Side-chain substitutions in an antibody Fv designed against an Xcc1710-like domain

The site on this bacterial Xcc1710-like domain-containing protein sets charged and polar side chains beside aliphatic and aromatic ones, across strands, helices and loops. A binder has to cover the nonpolar surface while compensating any polar groups that it removes from water.

Target sequence: MRFTLEGDANRYLITRYGPGWINVNEREFHQSLLVSPEKIIADWPPQSLADCTESHFAAIAVLEPEIVLLGTGTRQQFPHPRLLRPLISQGIGVETMDTAAACRTYNIVMLENRRVVAALMMIGA

Starting antibody Fv: VH: QVQLQQSGPRLVRPSQTLSLTCAISGDSITNENHDWSWIRQSPSRGLEWLGRTLYYLSWLNDYAVSVKSRITVNPDTSRNQFTLQLNSVTPEDTALYYCARENVDGDEVESPLLDYWGQGTLVTVSS VL: QSALTQPASVSGSPGQSITISCTGTSSNLGSNSLVNWYQQHPDKAPKVLLYENSKRASGVSSRFSGSKSGNTASLTISGLQAEDQADYHCSSDVYFLYWVFGGGTKLTVL

The predicted pose of the binder on its target:
Amino acid sequence: MRFTLEGDANRYLITRYGPGWINVNEREFHQSLLVSPEKIIADWPPQSLADCTESHFAAIAVLEPEIVLLGTGTRQQFPHPRLLRPLISQGIGVETMDTAAACRTYNIVMLENRRVVAALMMIGA
Amino acid sequence: QVQLQQSGPRLVRPSQTLSLTCAISGDSITNENHDWSWIRQSPSRGLEWLGRTLYYLSWLNDYAVSVKSRITVNPDTSRNQFTLQLNSVTPEDTALYYCARENVDGDEVESPLLDYWGQGTLVTVSS
Amino acid sequence: QSALTQPASVSGSPGQSITISCTGTSSNLGSNSLVNWYQQHPDKAPKVLLYENSKRASGVSSRFSGSKSGNTASLTISGLQAEDQADYHCSSDVYFLYWVFGGGTKLTVL
Repeated sequence: MRFTLEGDANRYLITRYGPGWINVNEREFHQSLLVSPEKIIADWPPQSLADCTESHFAAIAVLEPEIVLLGTGTRQQFPHPRLLRPLISQGIGVETMDTAAACRTYNIVMLENRRVVAALMMIGA
Repeated sequence: QVQLQQSGPRLVRPSQTLSLTCAISGDSITNENHDWSWIRQSPSRGLEWLGRTLYYLSWLNDYAVSVKSRITVNPDTSRNQFTLQLNSVTPEDTALYYCARENVDGDEVESPLLDYWGQGTLVTVSS
Repeated sequence: QSALTQPASVSGSPGQSITISCTGTSSNLGSNSLVNWYQQHPDKAPKVLLYENSKRASGVSSRFSGSKSGNTASLTISGLQAEDQADYHCSSDVYFLYWVFGGGTKLTVL
């Protein structure tokens, strides 16, 4: 599979990442965010997994993804299953990984035309 | 110490399948921080990335458009190795073939890096 | 034809400085891209020299430096030595999906 710029002109792509920052297209972000092919939610409140509540995950469900890629920062961390209830109850798949992996996987899954949301916390946070 | 050791036939006839193996030591093929690629080098094309295998939920592959219809890259977790198969070869596939590790660890790099390479295998496609 | 453009050859005398250029497009070597440089001696695999535009790989001499401005990256070798005679390749990943390479530059130390 190969990315084509012509077919993806209006879809959000994660282009770089590093400690404390993530670039989506031409914009640099420094706080947790949700990225989907159609929109960015730059004010997603939790800065770490410890800050998460069920309502933070309910906000993701509103975007109606088939899969959520949860980037938990520098290292993979596992949310308590109760936190994921707003997603699981709607049949939405959740895959937890470190944020760098989530960024790379989002681009691949998005180009496969799957309804994906990347829920990203910063590396080094 | 990470090492990538290549093996496979050095002469392949036109229309046959080129098959090479890359054995990994000092690392695991299932390491989620590392993806596994094949690259070739010829005088006319220089270095040319062919494809990779990576693990996320299941094994995934990405292939260069130029070879996508003919290429397969397969992991073998039991032997800690991965293979390249290139079907229907022609003399234009004559090249020095390398396997390489892609470091994608967000603690170490800000973008992927081909940090370890195999020794190279010169494959000649000729009658 | 390579996706990144390098000069085919460069030469210099011992002790001099030389610079090798690598030019791409906004999509493969622009502001969102990081360049890598590989050194390749005859009959050897490429070896990482620089990554992330200017960071030196472990064990690489400070005589090697890199920069990137606009869509052009540069590798500079100061205090040129006979052992620097090799091929030099630039590369970049395109949004984590695939790799592009320059055509390579043959450095001759005279």

Residues were numbered sequentially along each chain, not by an antibody convention. All structures were computed, and each outcome came from comparing modelled interfaces rather than from measurement. Each variant was made from, and compared with, the best design up to that point, called the parent sequence.

Light Phe96Met altered CDR-L3 in the starting design, which had no reliably modelled binding position and thus no assignable contacts. The variant came out behind in the prediction. Its placement was also uncertain, so contacts could not explain the preference for the aromatic ring.

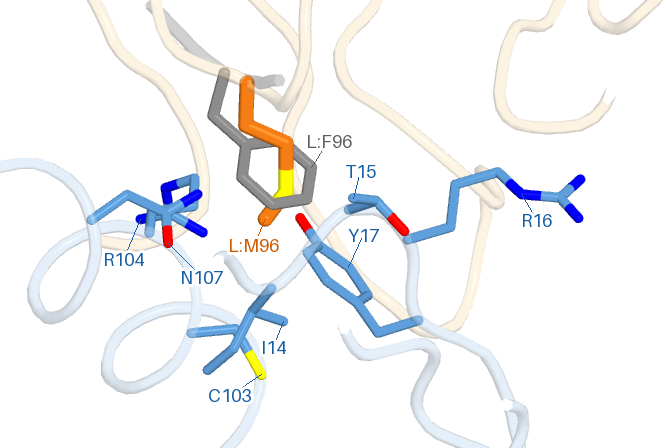
Light Phe96Met is shown with the old side chain in gray, the new one in orange, and target residues including Ile14, Tyr17 and Arg104 in blue. Each close-up shows one of several predicted models, with close polar atoms joined by dashes; the discussion ignores those that don't recur across predictions.

Light Tyr95Leu and light Tyr98Trp together replaced two CDR-L3 tyrosines whose partners were likewise unknown. Predicted binding was weaker. The model again settled on no dependable arrangement, and the loss could not be assigned to either substitution.

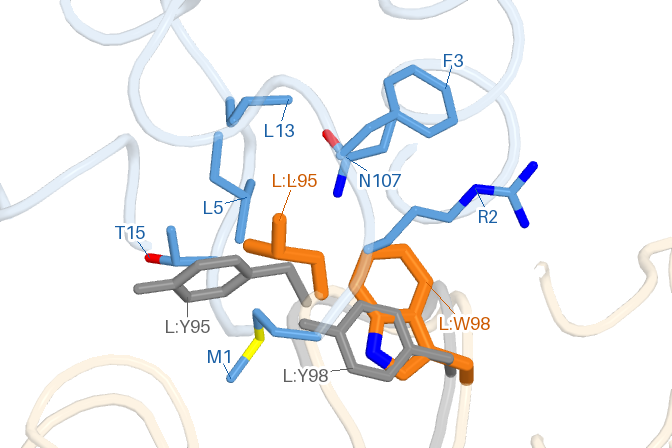
Light Tyr95Leu and Tyr98Trp are shown with target Phe3, Leu5, Leu13, Thr15 and Asn107.

Heavy Tyr56Gln exchanged a CDR-H2 ring, also without defined contacts, for a flexible amide. Predicted affinity increased greatly, and the variant became the parent sequence. The complex could now be modelled with confidence, with heavy Gln56 grazing target Met97, Ala101, Arg104 and Thr105. Such slight contact suggested that removing an ill-fitting ring mattered more than any new attraction.

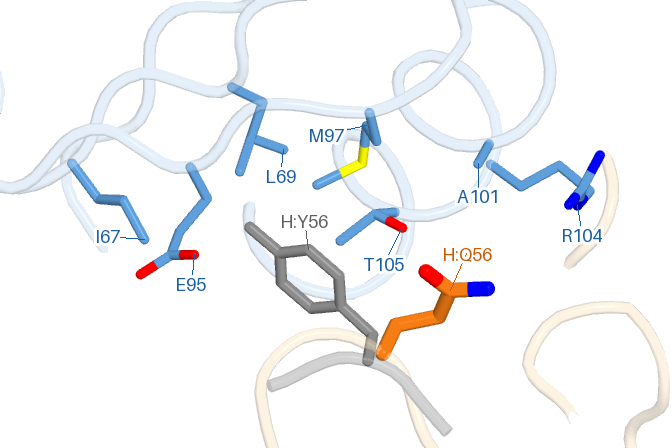
Heavy Tyr56Gln is shown with target Met97, Ala101, Arg104 and Thr105.

Heavy Leu54His changed a CDR-H2 residue that only brushed target Ile108. Predicted binding was essentially unchanged, and leucine was retained. Histidine made the same marginal contact, although light Tyr95 lost its packing against target Leu5. The position was probably too loosely engaged to distinguish these side chains.

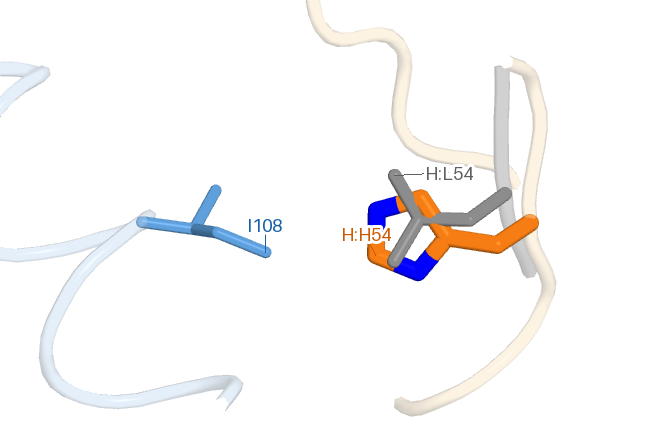
Heavy Leu54His is shown beside target Ile108.

Light Asn32Asp placed a charge in CDR-L1, where asparagine had hydrogen-bonded to target Thr15, Asn23 and the backbone of Asn25. The substitution was predicted to stabilize the complex and was carried forward. Aspartate kept the bonds to Thr15 and Asn23, and its packing extended from Thr15 to Arg16, Asn23 and Glu26. Light Tyr95 gained a hydrogen bond to target Glu26 and light Phe96 reached target Ile14, while light Ser31 lost a backbone bond to target Arg16. A carboxylate is a strong hydrogen-bond acceptor, which, with Arg16 nearby, may have outweighed repulsion from Glu26.

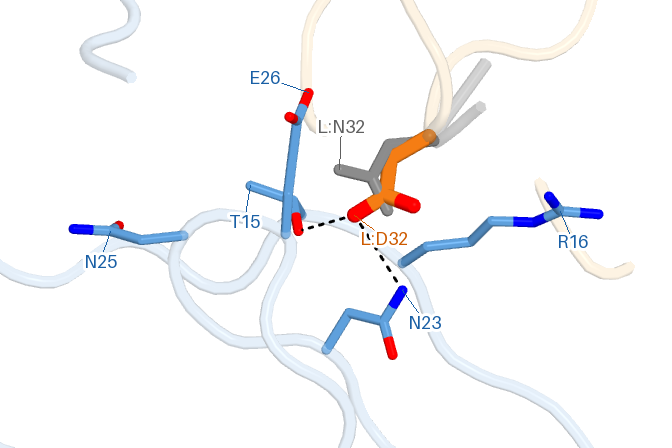
Light Asn32Asp is shown with target Thr15, Arg16, Asn23, Asn25 and Glu26.

Light Asp32Thr replaced that aspartate and was paired with light Leu34Gln, at a CDR-L1 residue resting against target Arg16. The variant was a much poorer predicted binder. Threonine packed against target Thr15 and made a backbone bond to Arg16 but lacked the bonds to Thr15 and Asn23, and glutamine scarcely reached Arg16. That arginine switched its salt bridge from heavy Glu110 to light Asp93. Disruption of the polar network was a likely cause, though the two substitutions were not separated.

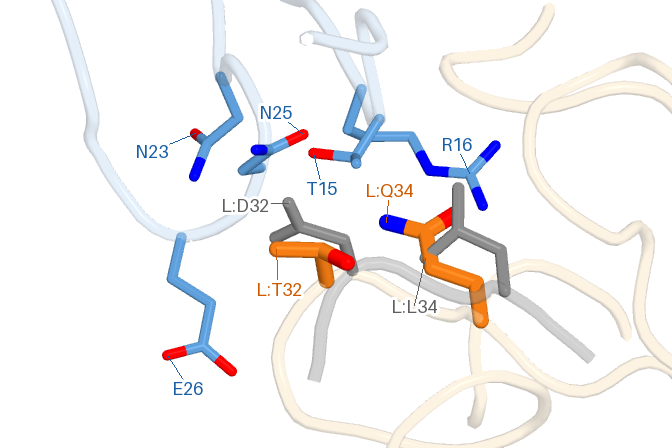
Light Asp32Thr and Leu34Gln are shown with target Thr15, Arg16, Asn23 and Glu26.

Light Ser27Ile enlarged a CDR-L1 residue that had no persistent contact with the target. The variant came out level in the prediction and was not adopted. Isoleucine just reached target Thr4, and light Leu97 lost contact with target Phe3. The added nonpolar surface probably remained too exposed to contribute.

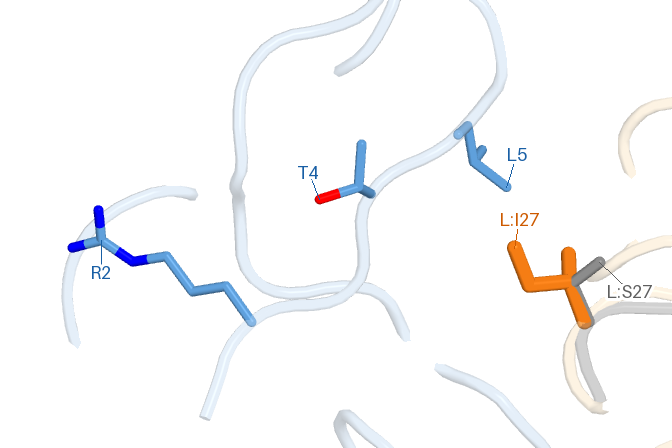
Light Ser27Ile is shown with target Arg2, Thr4 and Leu5.

Light Asp32Tyr put an aromatic ring in place of the carboxylate bonded to target Thr15 and Asn23. Predicted affinity decreased sharply. Tyrosine lay against both residues and Glu26 without forming those bonds, and the salt bridge from heavy Glu110 to target Arg16 disappeared. Packing alone apparently could not replace the polar interactions.

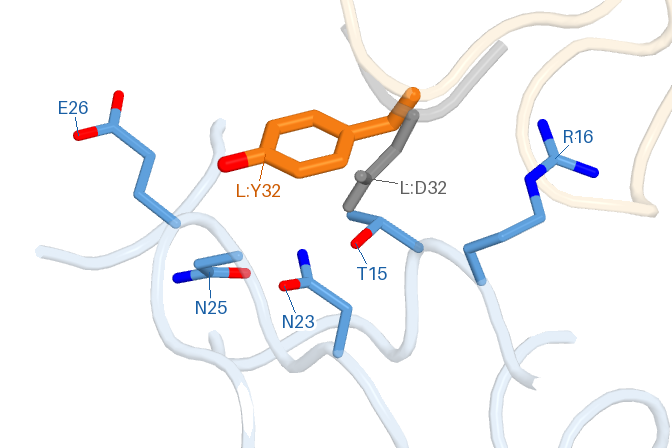
Light Asp32Tyr is shown with target Thr15, Arg16, Asn23 and Glu26.

Heavy Gly106Pro and heavy Asp107Leu were introduced together in CDR-H3, where glycine had no stable partner and aspartate skimmed target Thr74 and Arg75. The pair came out ahead in the prediction and entered the parent sequence. Proline packed against target Ala100 and Ile123, and leucine against Thr74, although heavy Val104 lost a backbone hydrogen bond to target Arg104. Added nonpolar contact and a stiffer loop were both plausible reasons, but neither substitution was tested alone.

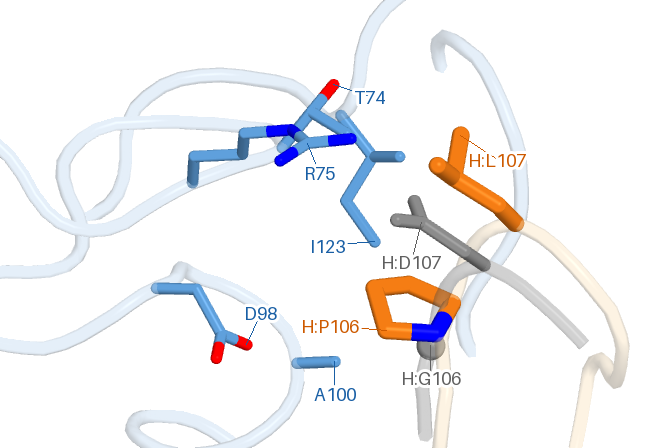
Heavy Gly106Pro and Asp107Leu are shown with target Thr74, Arg75, Ala100 and Ile123.

Light Phe96Tyr added a hydroxyl to a ring that now sat against target Ile14, Tyr17 and Arg104. This was predicted to destabilize the complex. Tyrosine hydrogen-bonded to the Tyr17 backbone and traded Ile14 for Arg16, while heavy Leu107 lost its packing on target Thr74. The new bond may not have repaid the cost of desolvating the hydroxyl and shifting the ring.

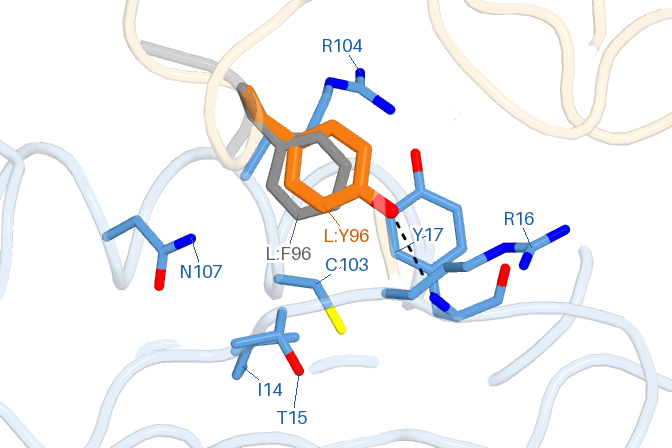
Light Phe96Tyr is shown with target Ile14, Arg16, Tyr17 and Arg104.

Heavy Val104Arg was combined with light Tyr95Trp. The CDR-H3 valine had leaned on target Arg104, and the tyrosine had covered target Leu13 and Thr15, with a backbone bond to Asn107. Predicted binding was far weaker. Tryptophan kept those contacts and added target Phe3, whereas the new arginine brought its positive charge close to target Arg104. That target residue also neared heavy Arg52 and gained a salt bridge to heavy Asp35. Charge repulsion was a reasonable explanation, but the bulk of tryptophan could also have contributed.

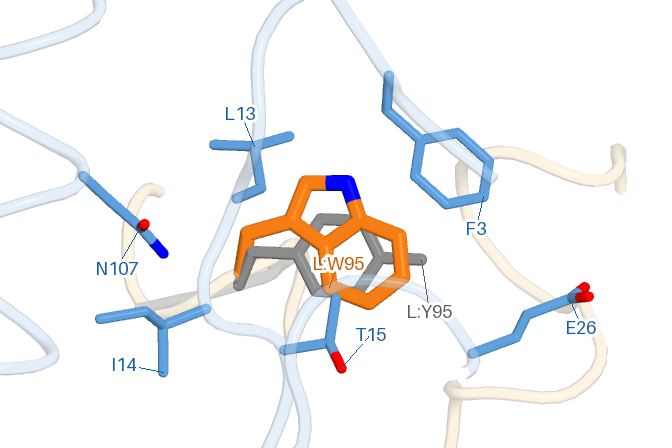
Light Tyr95Trp is shown with target Phe3, Leu13, Thr15 and Asn107.

Light Tyr95Ile replaced the same ring over target Leu13 and Thr15 with a branched aliphatic group. The variant fell far behind in the prediction. Isoleucine preserved the Thr15 contact and the backbone bond to target Asn107 but no longer reached Leu13. Light Asp32 lost packing against target Asn23 and Glu26, as did light Phe96 against Ile14, suggesting that the tyrosine also helped to seat its neighbours.

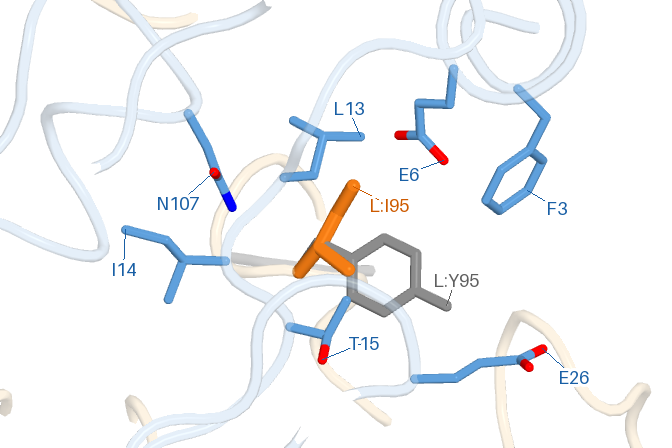
Light Tyr95Ile is shown with target Leu13, Ile14, Thr15 and Asn107.

Heavy Leu107Glu introduced an acid where leucine lay against target Thr74. Predicted affinity was about the same, so leucine stayed. Glutamate maintained that contact and formed a salt bridge with target Arg75, whose benefit was perhaps cancelled by the cost of desolvating and ordering the charged side chains.

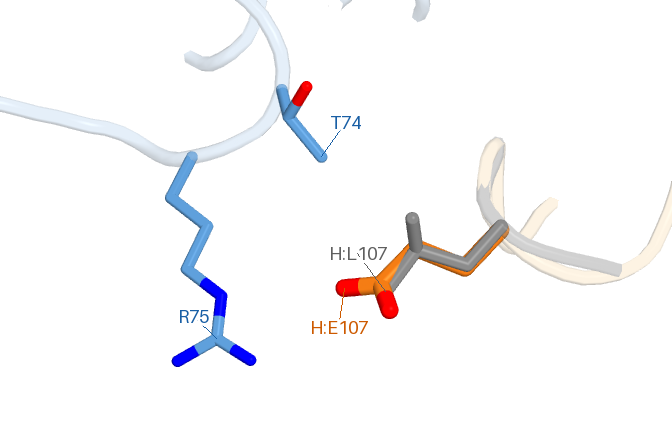
Heavy Leu107Glu is shown with target Thr74 and Arg75.

Heavy Ser111Gly removed a CDR-H3 side chain that made no consistent target contact. The variant was a better predicted binder and became the parent sequence. Glycine lightly touched target Arg16 and Tyr17, while light Tyr95 gained packing against target Leu5 and light Phe96 against Arg16. Its small size or backbone freedom may have let the adjacent loops settle closer.

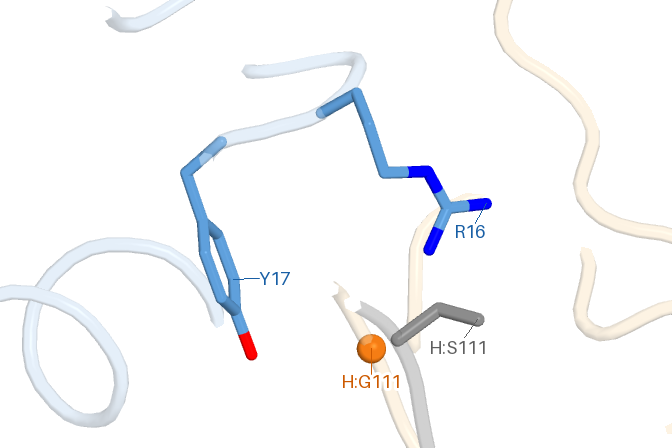
Heavy Ser111Gly is shown with target Arg16 and Tyr17.

Light Asp32Tyr was tested in this new background, where aspartate bonded to target Thr15 and Asn23 and also made a backbone bond to Arg16. The substitution was predicted to destabilize the complex severely. Tyrosine kept the backbone bond and packed against Arg16 and Asn23, but the other hydrogen bonds were again lost, supporting a need for a compact acceptor.

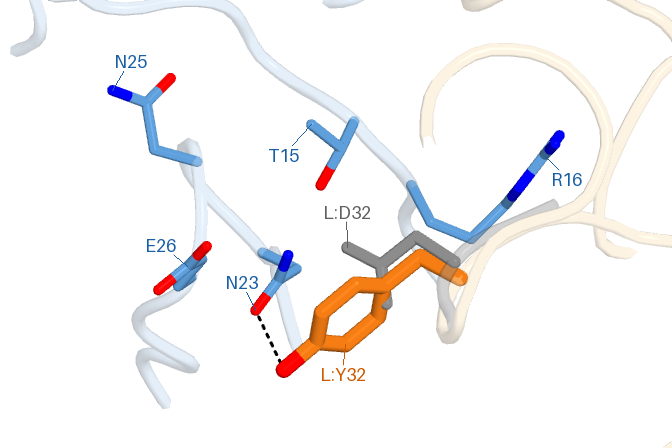
Light Asp32Tyr is shown among target Thr15, Arg16, Asn23, Asn25 and Glu26.

Heavy Leu57Ala shortened a CDR-H2 residue packed against target Glu95, and light Ser31Lys lengthened a CDR-L1 residue at the fringe of target Glu26. Predicted binding was stronger, and both were kept. Alanine made little contact with Glu95, while lysine lay along Glu26 and hydrogen-bonded to its backbone; light Tyr95 lost its contact with target Leu5. Withdrawing a hydrophobic group from one acid and bringing a cation toward another could each have helped, but their shares were unresolved.

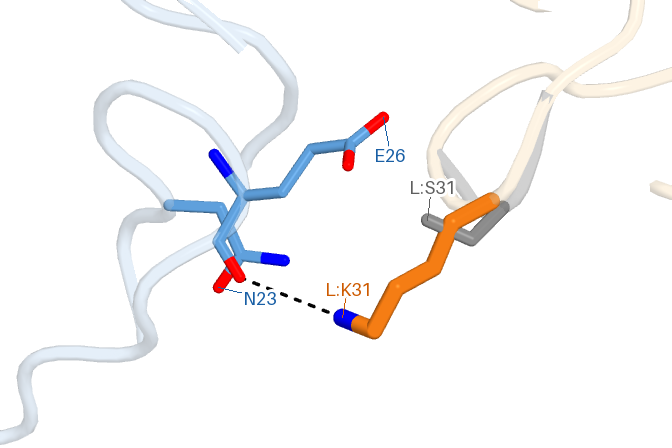
Light Ser31Lys is shown with target Asn23 and Glu26.

The best design overall carried heavy Tyr56Gln, Leu57Ala, Gly106Pro, Asp107Leu and Ser111Gly with light Ser31Lys and Asn32Asp. It came out far ahead of the starting design in the prediction, with a confidently modelled interface.

Final sequence: VH: QVQLQQSGPRLVRPSQTLSLTCAISGDSITNENHDWSWIRQSPSRGLEWLGRTLYQASWLNDYAVSVKSRITVNPDTSRNQFTLQLNSVTPEDTALYYCARENVDPLEVEGPLLDYWGQGTLVTVSS VL: QSALTQPASVSGSPGQSITISCTGTSSNLGKDSLVNWYQQHPDKAPKVLLYENSKRASGVSSRFSGSKSGNTASLTISGLQAEDQADYHCSSDVYFLYWVFGGGTKLTVL

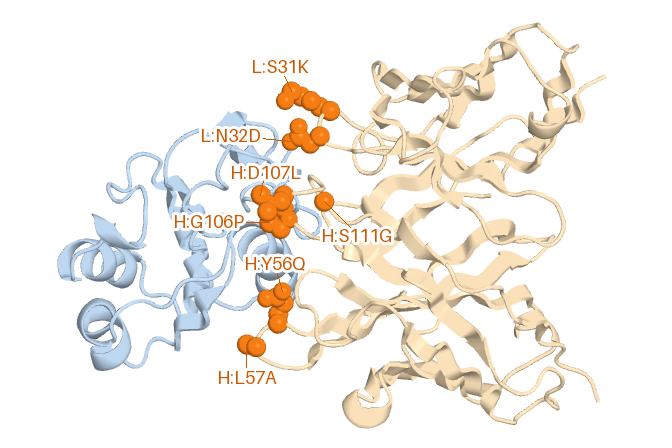
The final complex is shown with the target in pale blue, the binder in pale orange, and side chains that differ from the start as orange spheres.

In the light chain, the predictions favored a compact hydrogen-bond acceptor at position 32, preferably aspartate, facing target Thr15 and Asn23. They also favored tyrosine at 95 over target Leu13 and Thr15, and phenylalanine at 96 against target Ile14, Arg16, Tyr17 and Arg104. In the final model, light Leu34 and Asp93 held target Arg16 by packing and a salt bridge, respectively, and light Leu97 covered target Asn107, Ile108 and Leu111, although none was varied alone.

In the heavy chain, the predictions favored glutamine over tyrosine at 56 and glycine over serine at 111. Heavy Val104 lay against target Arg104, and heavy Asp105 paired with target Arg75. Heavy Pro106 and Leu107 were favored as a pair, with glutamate equally acceptable at 107, and heavy Ala57 was favored together with light Lys31. The changes to avoid, on these predictions, were tyrosine at light 32, isoleucine at light 95, methionine or tyrosine at light 96 and, less certainly, threonine at light 32 or an added positive charge beside target Arg104.